Biochemist: The target is a DUF5959 family protein from an unclassified Streptomyces.

Target sequence: MVEDPIDLIRLEGDGNSVILRITGKEERKRPTEADCLVGEFVVDTPFVRGALETWVFPEDLRQWQQALDSLDAGQDLAWREGQRAPWLFIELDEDGRCQVTINDNSMSLTTMTVTVPLPDAWFDDAYRRLDLVWETWPMTED

Starting minibinder: GVVARYLFQFNPIETFEVVVTQEGDSITVSVFDDGVEIVEFSYDEPFSPDMIEDIDRDVRRELWRI

This is the structural model for those sequences.
């Protein structure tokens, strides 16, 4: 059965979007290798359009849940900070918007920041998306 | 013994030394940053040159996590 993609992260509004789209679970090639998901950051603005492939490990999903909890409590969000994986930072703004920063540590060495609205309703949707990813692609931790 | 040794380029400014060691019918891949081993994993098969693509994929996956 062909699996439908799931957007784990969907930050959008005012003509800008930042999406992390999960397309599937990567097939193990070694018996001891960790499970991971395959996905893509997709950034779309009137000025810039880009995509950045990423693996997503079980520990990344746990960190994402913790990051959502922090953001929901009114703190800035940092996901995968200090790692070589593409990382994400969300800085809260006073007017119901946020600054979303994405970094590619691989070949492009590029960082970009995009402004999007962050309404209260976004959080329930974000937790629902995380639950759906866990349910759709159960992962075994190493 | 050492059956392969090469430089892996993670991005334009970061490279890592990869050393592949074979013992019997298994190989161990070790990844070094300035002489310090930071990643290690194994395959249950002897080395062949056509494995390099798989080794590079796995090196990148492991570096990604740290």
């Amino acid at each position: 059965m062909v699996e439908d993609p799931i957007d784990l992260i969907r930050l959008e509004g005012d003509g800008n979007s930042v999406i992390l789209r999960i397309t599937g679970k990567e097939e193990r090639k070694r018996p001891t290798e960790a499970d991971c998901l395959v996905g893509e950051f997709v950034v779309d603005t009137p000025f810039v359009r880009g995509a950045l492939e990423t693996w997503v490990f079980p520990e990344d999903l746990r960190q994402w849940q913790q990051a959502l909890d922090s953001l929901d409590a009114g703190q800035d969000l940092a996901w995968r900070e200090g790692q070589r994986a593409p990382w994400l930072f969300i800085e809260l703004d006073e007017d119901g918007r946020c600054q979303v920063t994405i970094n590619d540590n691989s070949m492009s060495l590029t960082t970009m920041t995009v402004t999007v609205p962050l309404p209260d309703a976004w959080f329930d949707d974000a937790y629902r998306r995380l639950d759906l990813v866990w349910e759709t692609w159960p992962m075994t931790e190493d | 013994g050492v059956v392969a040794r090469y430089l892996f380029q993670f991005n334009p400014i970061e490279t890592f030394e990869v050393v592949v060691t074979q013992e019997g019918d298994s190989i161990t891949v070790s990844v070094f940053d300035d002489g310090v081993e930071i990643v290690e994993f194994s395959y249950d098969e002897p080395f062949s040159p056509d494995m390099i693509e798989d080794i590079d994929r796995d090196v990148r996956r492991e570096l990604w996590r740290i």

Structural biologist: Nothing here is measured; all structures and outcomes are computed predictions.

Biochemist: The first trial makes the binder mutations E14->D and R57->E. E14, in strand 2, forms a salt bridge with target R84; R57, in the helix, pairs with target E26 and E33. What outcome would you anticipate?

Structural biologist: Essentially no change in predicted binding, so the start remains the working design. D14 loses its bridge, while E57 lies against target W55, close to the like charge of E26. The lost bridges may be dispensable, or offset by new contacts such as binder R60's hydrogen bond to target S106.

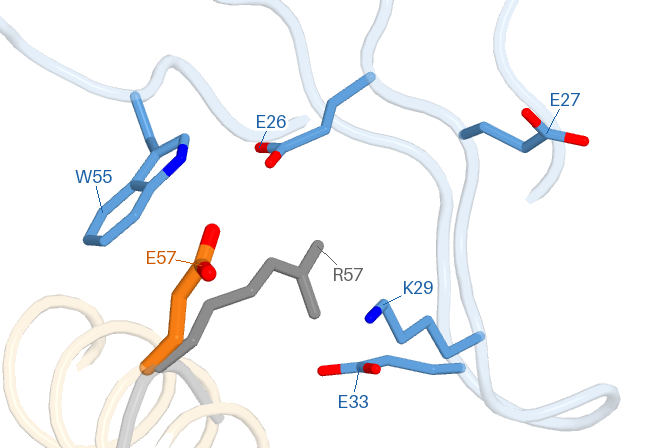
R57->E near target E26, E33 and W55, with the old side chain gray, the new one orange and target residues blue. Dashes in these pictures mark polar contacts in a single prediction; some don't hold up in repeat predictions, and the text doesn't count them.

Biochemist: Binder R61, in the helix, bridges to target E26 and E33, hydrogen-bonds to A34's backbone and rests on W55 and F57. Is R61->V predicted to strengthen or weaken binding?

Structural biologist: To weaken it. Valine keeps both aromatic contacts but none of the polar ones, suggesting that arginine's reach and positive charge matter.

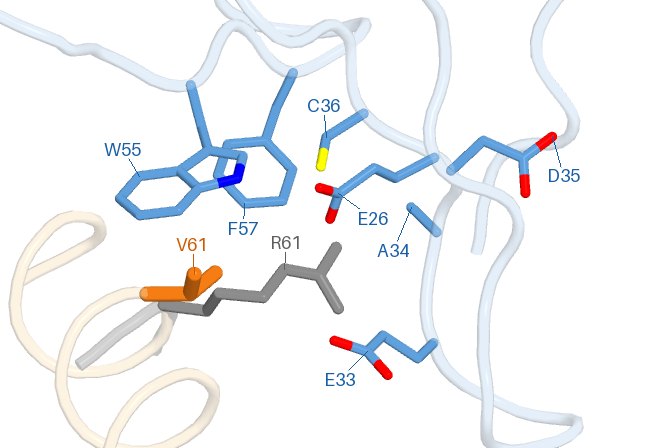
R61->V with target E26, E33, W55 and F57.

Biochemist: N11, in binder strand 1, hydrogen-bonds to the target's N105 backbone and contacts its S106 and L109. Does N11->M give a stronger binder?

Structural biologist: No, it is predicted to be weaker. Methionine only grazes target S106 and M107, and the neighbouring binder loop loses contacts. The hydrogen bond probably holds that loop in place.

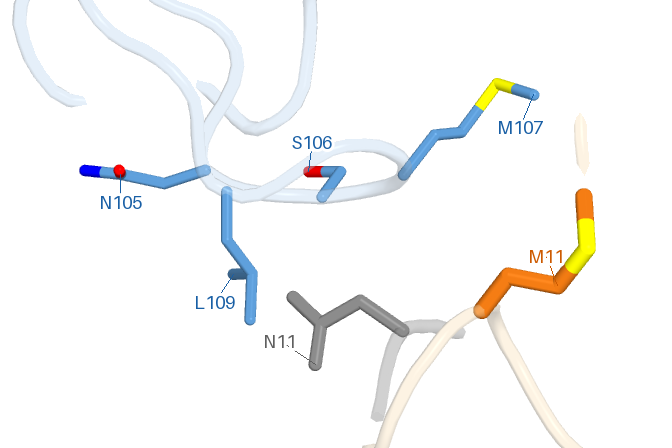
N11->M with target N105, S106, M107 and L109.

Biochemist: Binder loop residue I13 rests on target L109, and R57 pairs with target E26 and E33. True or false: I13->N with R57->D changes binding very little.

Structural biologist: True, as modelled. N13 just brushes target L109, and D57 target W55. Again, R57's salt bridges look dispensable.

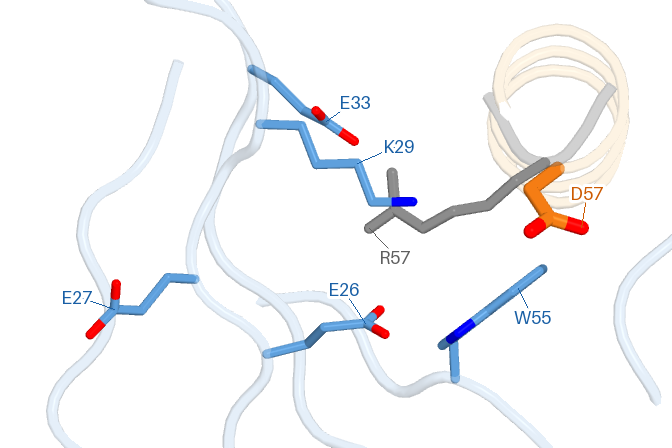
R57->D with target E26, E33 and W55.

Biochemist: L63, in the binder helix, lightly touches target R84. True or false: L63->Y weakens binding.

Structural biologist: True, predicted binding weakens. Tyrosine lies against target R84 and hydrogen-bonds to it, but binder F10 loses target R84 and N105. The new contact may displace better ones.

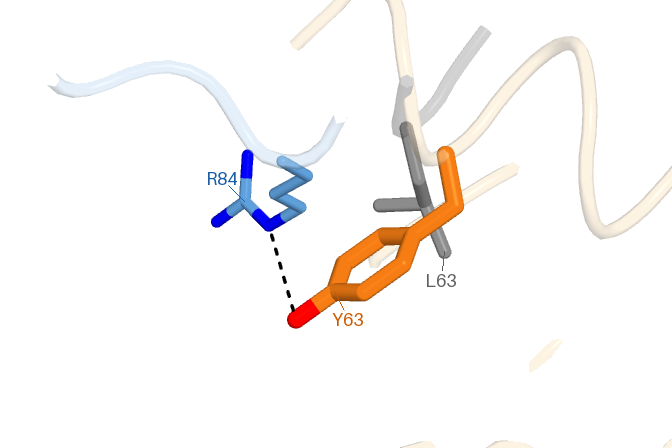
L63->Y with target R84.

Biochemist: Now take F10->Y, I13->L, E14->R and R60->H. On the target, strand 1's F10 contacts R84 and N105, I13 touches L109, E14 pairs with R84, and the helix's R60 rests on W55. What would you expect?

Structural biologist: A predicted decline. L13 and H60 keep their partners, and Y10 hydrogen-bonds to target R84's backbone, but R14 finds no steady contact and binder F16 leaves that arginine. Disturbance around target R84 is plausible, though no single mutation can be blamed.

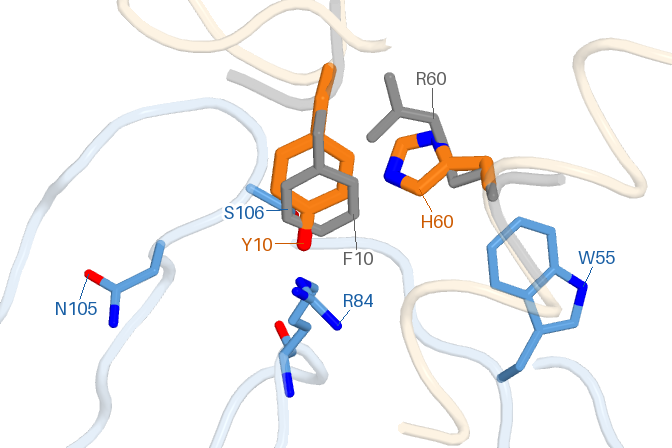
F10->Y and R60->H with target W55, R84, N105 and S106.

Biochemist: Consider E14->N, F41->L, R61->D and R65->Y. On the target, E14 pairs with R84, strand 4's F41 touches R30, R61 bridges E26 and E33, and the helix's R65 meets F57, E59 and D142. Is predicted binding stronger or weaker?

Structural biologist: Far weaker. The binder cannot be placed reliably, so its contacts are unknown. An acid replacing R61 beside two target glutamates is one suspect among the four changes.

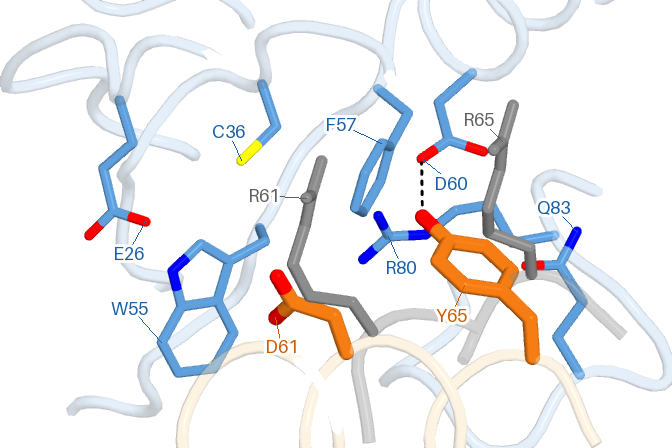
R61->D and R65->Y with target E26, W55 and F57.

Biochemist: In binder strand 4, S42 grazes target R30 and Y43 leans on it. Does S42->E with Y43->Q beat the working design?

Structural biologist: No, predicted binding is equivalent. E42 gains a salt bridge to target R30 while Q43 hardly reaches it, perhaps an even trade.

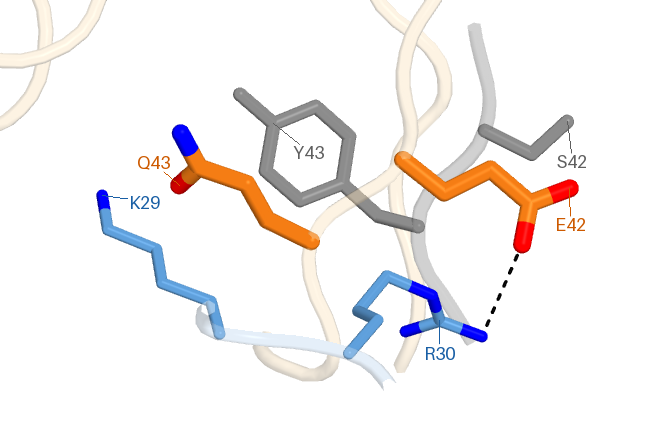
S42->E and Y43->Q with target K29 and R30.

Biochemist: D33, in binder strand 3, only skims target R84. True or false: D33->S makes little difference.

Structural biologist: True, in the prediction. Serine has no steady target contact, and there was probably little to lose.

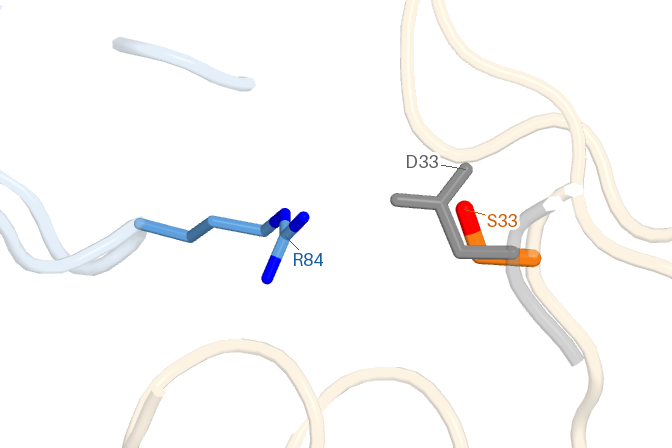
D33->S with target R84.

Biochemist: Binder helix residue D58 pairs with target R30, near the like charge of target E33. True or false: D58->E weakens binding.

Structural biologist: False; computed binding barely shifts. Glutamate keeps both the bridge and the acidic neighbour, so either length seems acceptable.

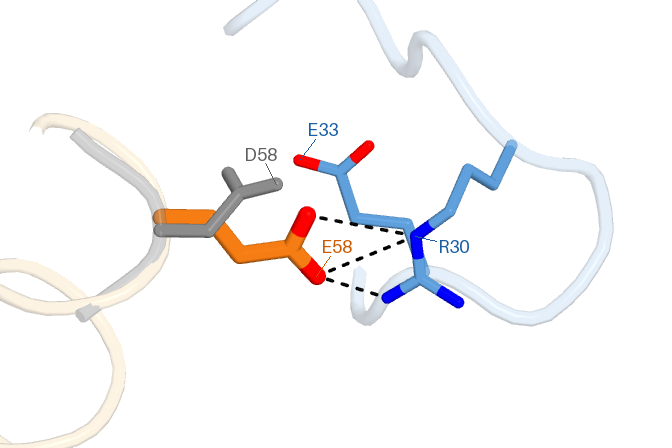
D58->E with target R30 and E33.

Biochemist: What would you anticipate from N11->P, E14->F, D33->E and R60->M? On the target, N11 bonds to N105's backbone, E14 pairs with R84, D33 grazes it, and R60 touches W55.

Structural biologist: A decline in predicted binding. E33 and M60 in the binder keep similar contacts, but P11 loses the hydrogen bond and F14 has no steady partner. That fits N11 being important, without isolating it.

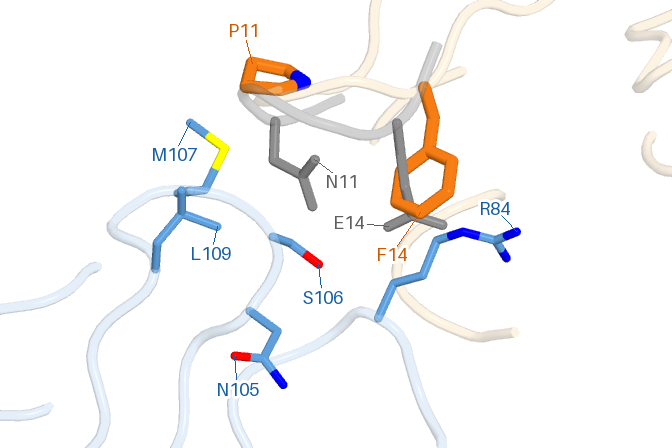
N11->P and E14->F with target R84, N105 and S106.

Biochemist: W64, near the binder helix's end, covers target T54, W55, A85 and P86, with a backbone hydrogen bond to A85. Is W64->S predicted to strengthen or weaken binding?

Structural biologist: To strengthen it, and this becomes the working design. Serine still touches target A85, and its backbone now bonds to those of both R84 and A85. Removing the bulky ring may let the helix end settle better, despite the lost packing.

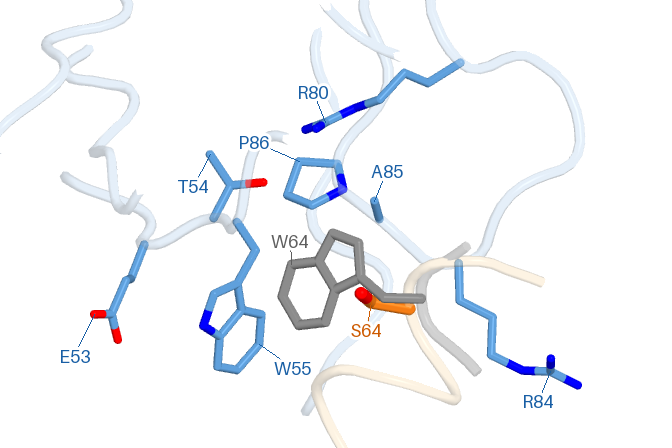
W64->S with target T54, W55, R84, A85 and P86.

Biochemist: Binder R61 still bridges target E26 and E33 and lies on W55 and F57. Is R61->Y stronger than the new working design?

Structural biologist: No, weaker by prediction. Tyrosine fits against target R30, C36, W55 and F57 but forms no salt bridges. As with valine, packing alone seems insufficient.

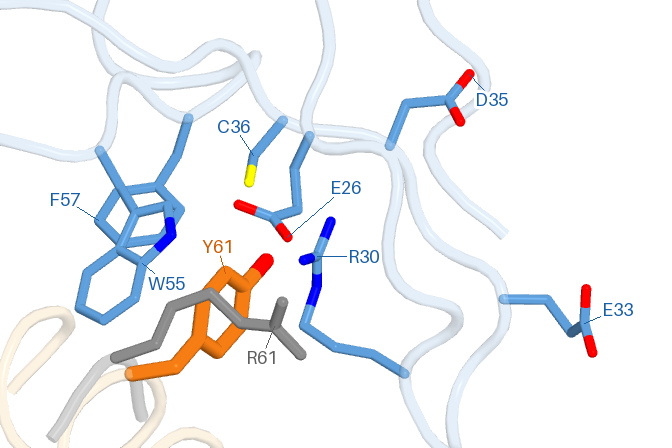
R61->Y with target E26, E33, C36, W55 and F57.

Biochemist: Take F10->W, E14->F, L63->F and R65->K. F10, E14 and, faintly, L63 meet target R84; R65 rests on target F57. True or false: binding changes very little.

Structural biologist: False; predicted binding deteriorates. W10 and F63 contact target R84 and K65 keeps target F57, but F14 loses the salt bridge, and binder D58 and R61 each lose one too. Crowding around target R84 might shift the helix.

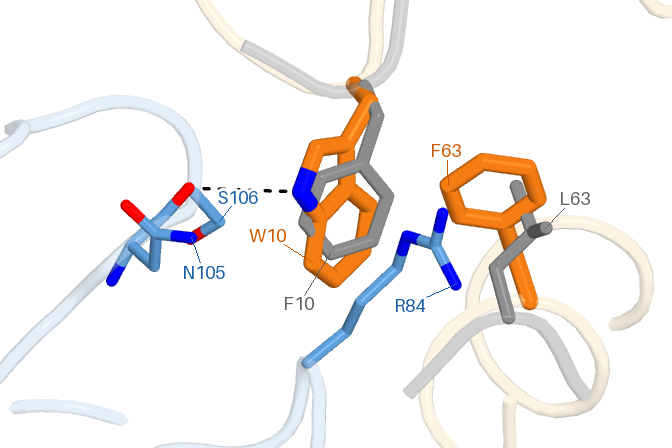
F10->W and L63->F with target R84, N105 and S106.

Biochemist: Binder S42 now has a backbone hydrogen bond to target R30, while I52, in the helix, has no steady target contact. True or false: S42->Q with I52->V weakens binding.

Structural biologist: False; modelled binding hardly moves, and neither is kept. Q42 only brushes target R30 and V52 makes no steady contact, so that bond seems to count for little.

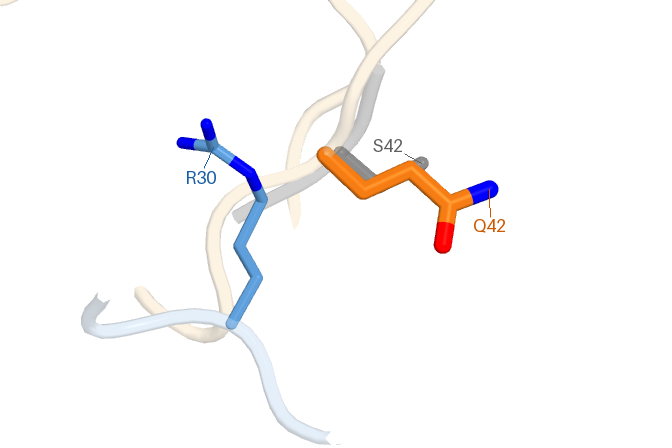
S42->Q with target R30.

Biochemist: Binder I13 touches target L109, and R57 currently pairs with target E26 and lies on W55. What do you expect from I13->Y with R57->E?

Structural biologist: A predicted improvement, so both join the working design. Y13 keeps target L109, and E57 keeps target W55 despite the nearby E26. Binder Q9, Y43 and D54 gain contacts with target M107, R30 and R28, respectively. The binder may sit better overall, but neither mutation can take sole credit.

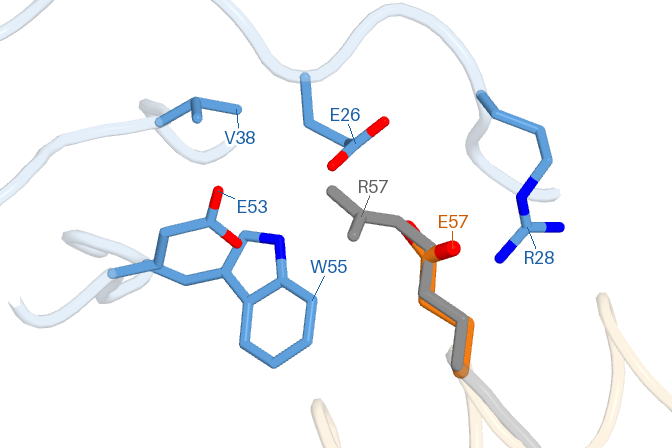
R57->E with target E26, R28 and W55.

Biochemist: Consider Y43->W, D54->E, E57->N and R61->E. On the target, Y43 touches R30, the helix's D54 pairs with R28, E57 rests on W55, and R61 bridges E26 and E33. Is binding predicted to strengthen or weaken?

Structural biologist: To weaken greatly. W43 and N57 keep their packing, and E54 pairs with target K29 and R30. But E61 faces target E26 with a like charge, and binder D58 loses its bridges. Charge reversal at 61 is a likely contributor.

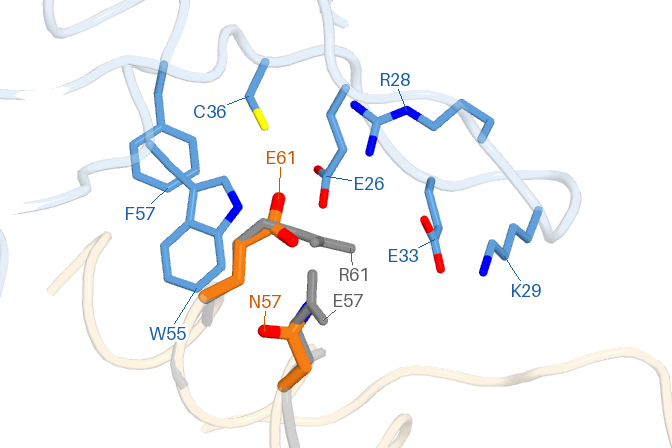
R61->E and E57->N with target E26, E33, W55 and F57.

Biochemist: Do Q9->N, D58->N, R61->Y and S64->V make a stronger binder? On the target, strand 1's Q9 touches M107, D58 pairs with R28 and R30, R61 with E26 and E33, and S64 bonds to A85's backbone.

Structural biologist: No, it is predicted to be far weaker. N9 loses contact and N58 and Y61 form no salt bridges, although V64 keeps the backbone bond and adds packing. Removing the helix's complementary charges probably hurts, though the effects cannot be separated.

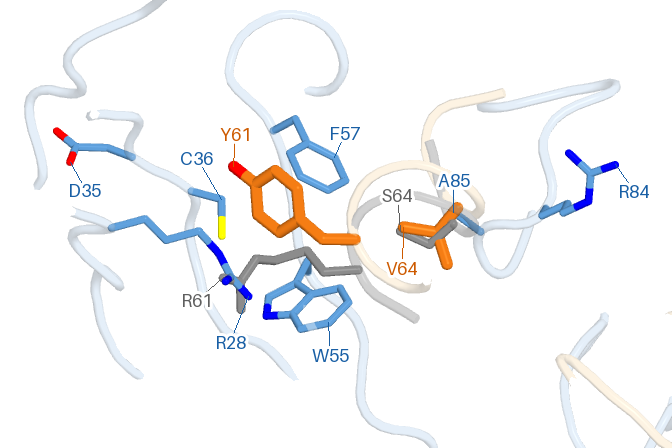
R61->Y and S64->V with target R28, W55, F57 and A85.

Biochemist: Take E14->D, S42->Q, I52->V and E62->H. On the target, E14 pairs with R84, S42 grazes R30, I52 has no steady partner, and the helix's E62 pairs with R30 close to E33. True or false: binding changes very little.

Structural biologist: False; predicted binding improves, and all four are kept. D14 retains the bridge, Q42 makes a backbone hydrogen bond to target R30, V52 still lacks a partner, and H62 hydrogen-bonds to target E33. Relieving repulsion at 62 is an appealing explanation, since the other three appeared in neutral trials, but those had different backgrounds.

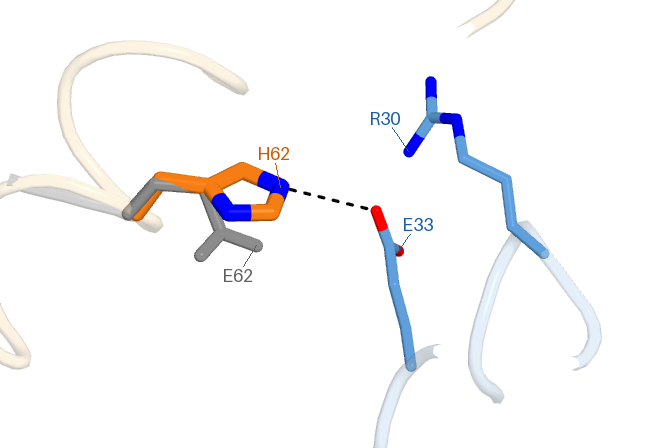
E62->H with target R30 and E33.

Biochemist: Which design is best overall?

Structural biologist: That one, carrying I13->Y, E14->D, S42->Q, I52->V, R57->E, E62->H and W64->S. It is predicted to bind far better than the start, with a confidently modelled interface.

Final sequence: GVVARYLFQFNPYDTFEVVVTQEGDSITVSVFDDGVEIVEFQYDEPFSPDMVEDIDEDVRRHLSRI

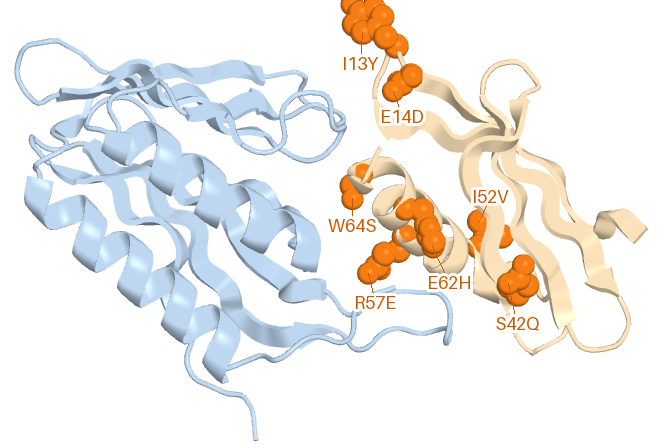
The final complex, with the target pale blue, the binder pale orange and side chains that differ from the start as orange spheres.

Biochemist: What does this target want from a binder?

Structural biologist: On the binder helix, the predictions favor arginine at 61, long enough to lie across target W55 and F57 and pair with E33. Every variant replacing it fares worse. They also favor an acid at 58 facing target K29 and R30, and a small serine over tryptophan at 64, where the backbone meets target A85. Histidine at 62 may suit target E33, while binder position 57 needs no positive charge.

At the other patch, they favor asparagine at 11, bonded to the target's N105 backbone, with binder P12 and Y13 against target L109. Binder F10, F16 and an acid at 14 surround target R84, though that salt bridge can be lost without a clear cost.

They argue against neutral or acidic residues at 61, losing the hydrogen bond at 11, and adding bulky rings near target R84, especially at binder position 63.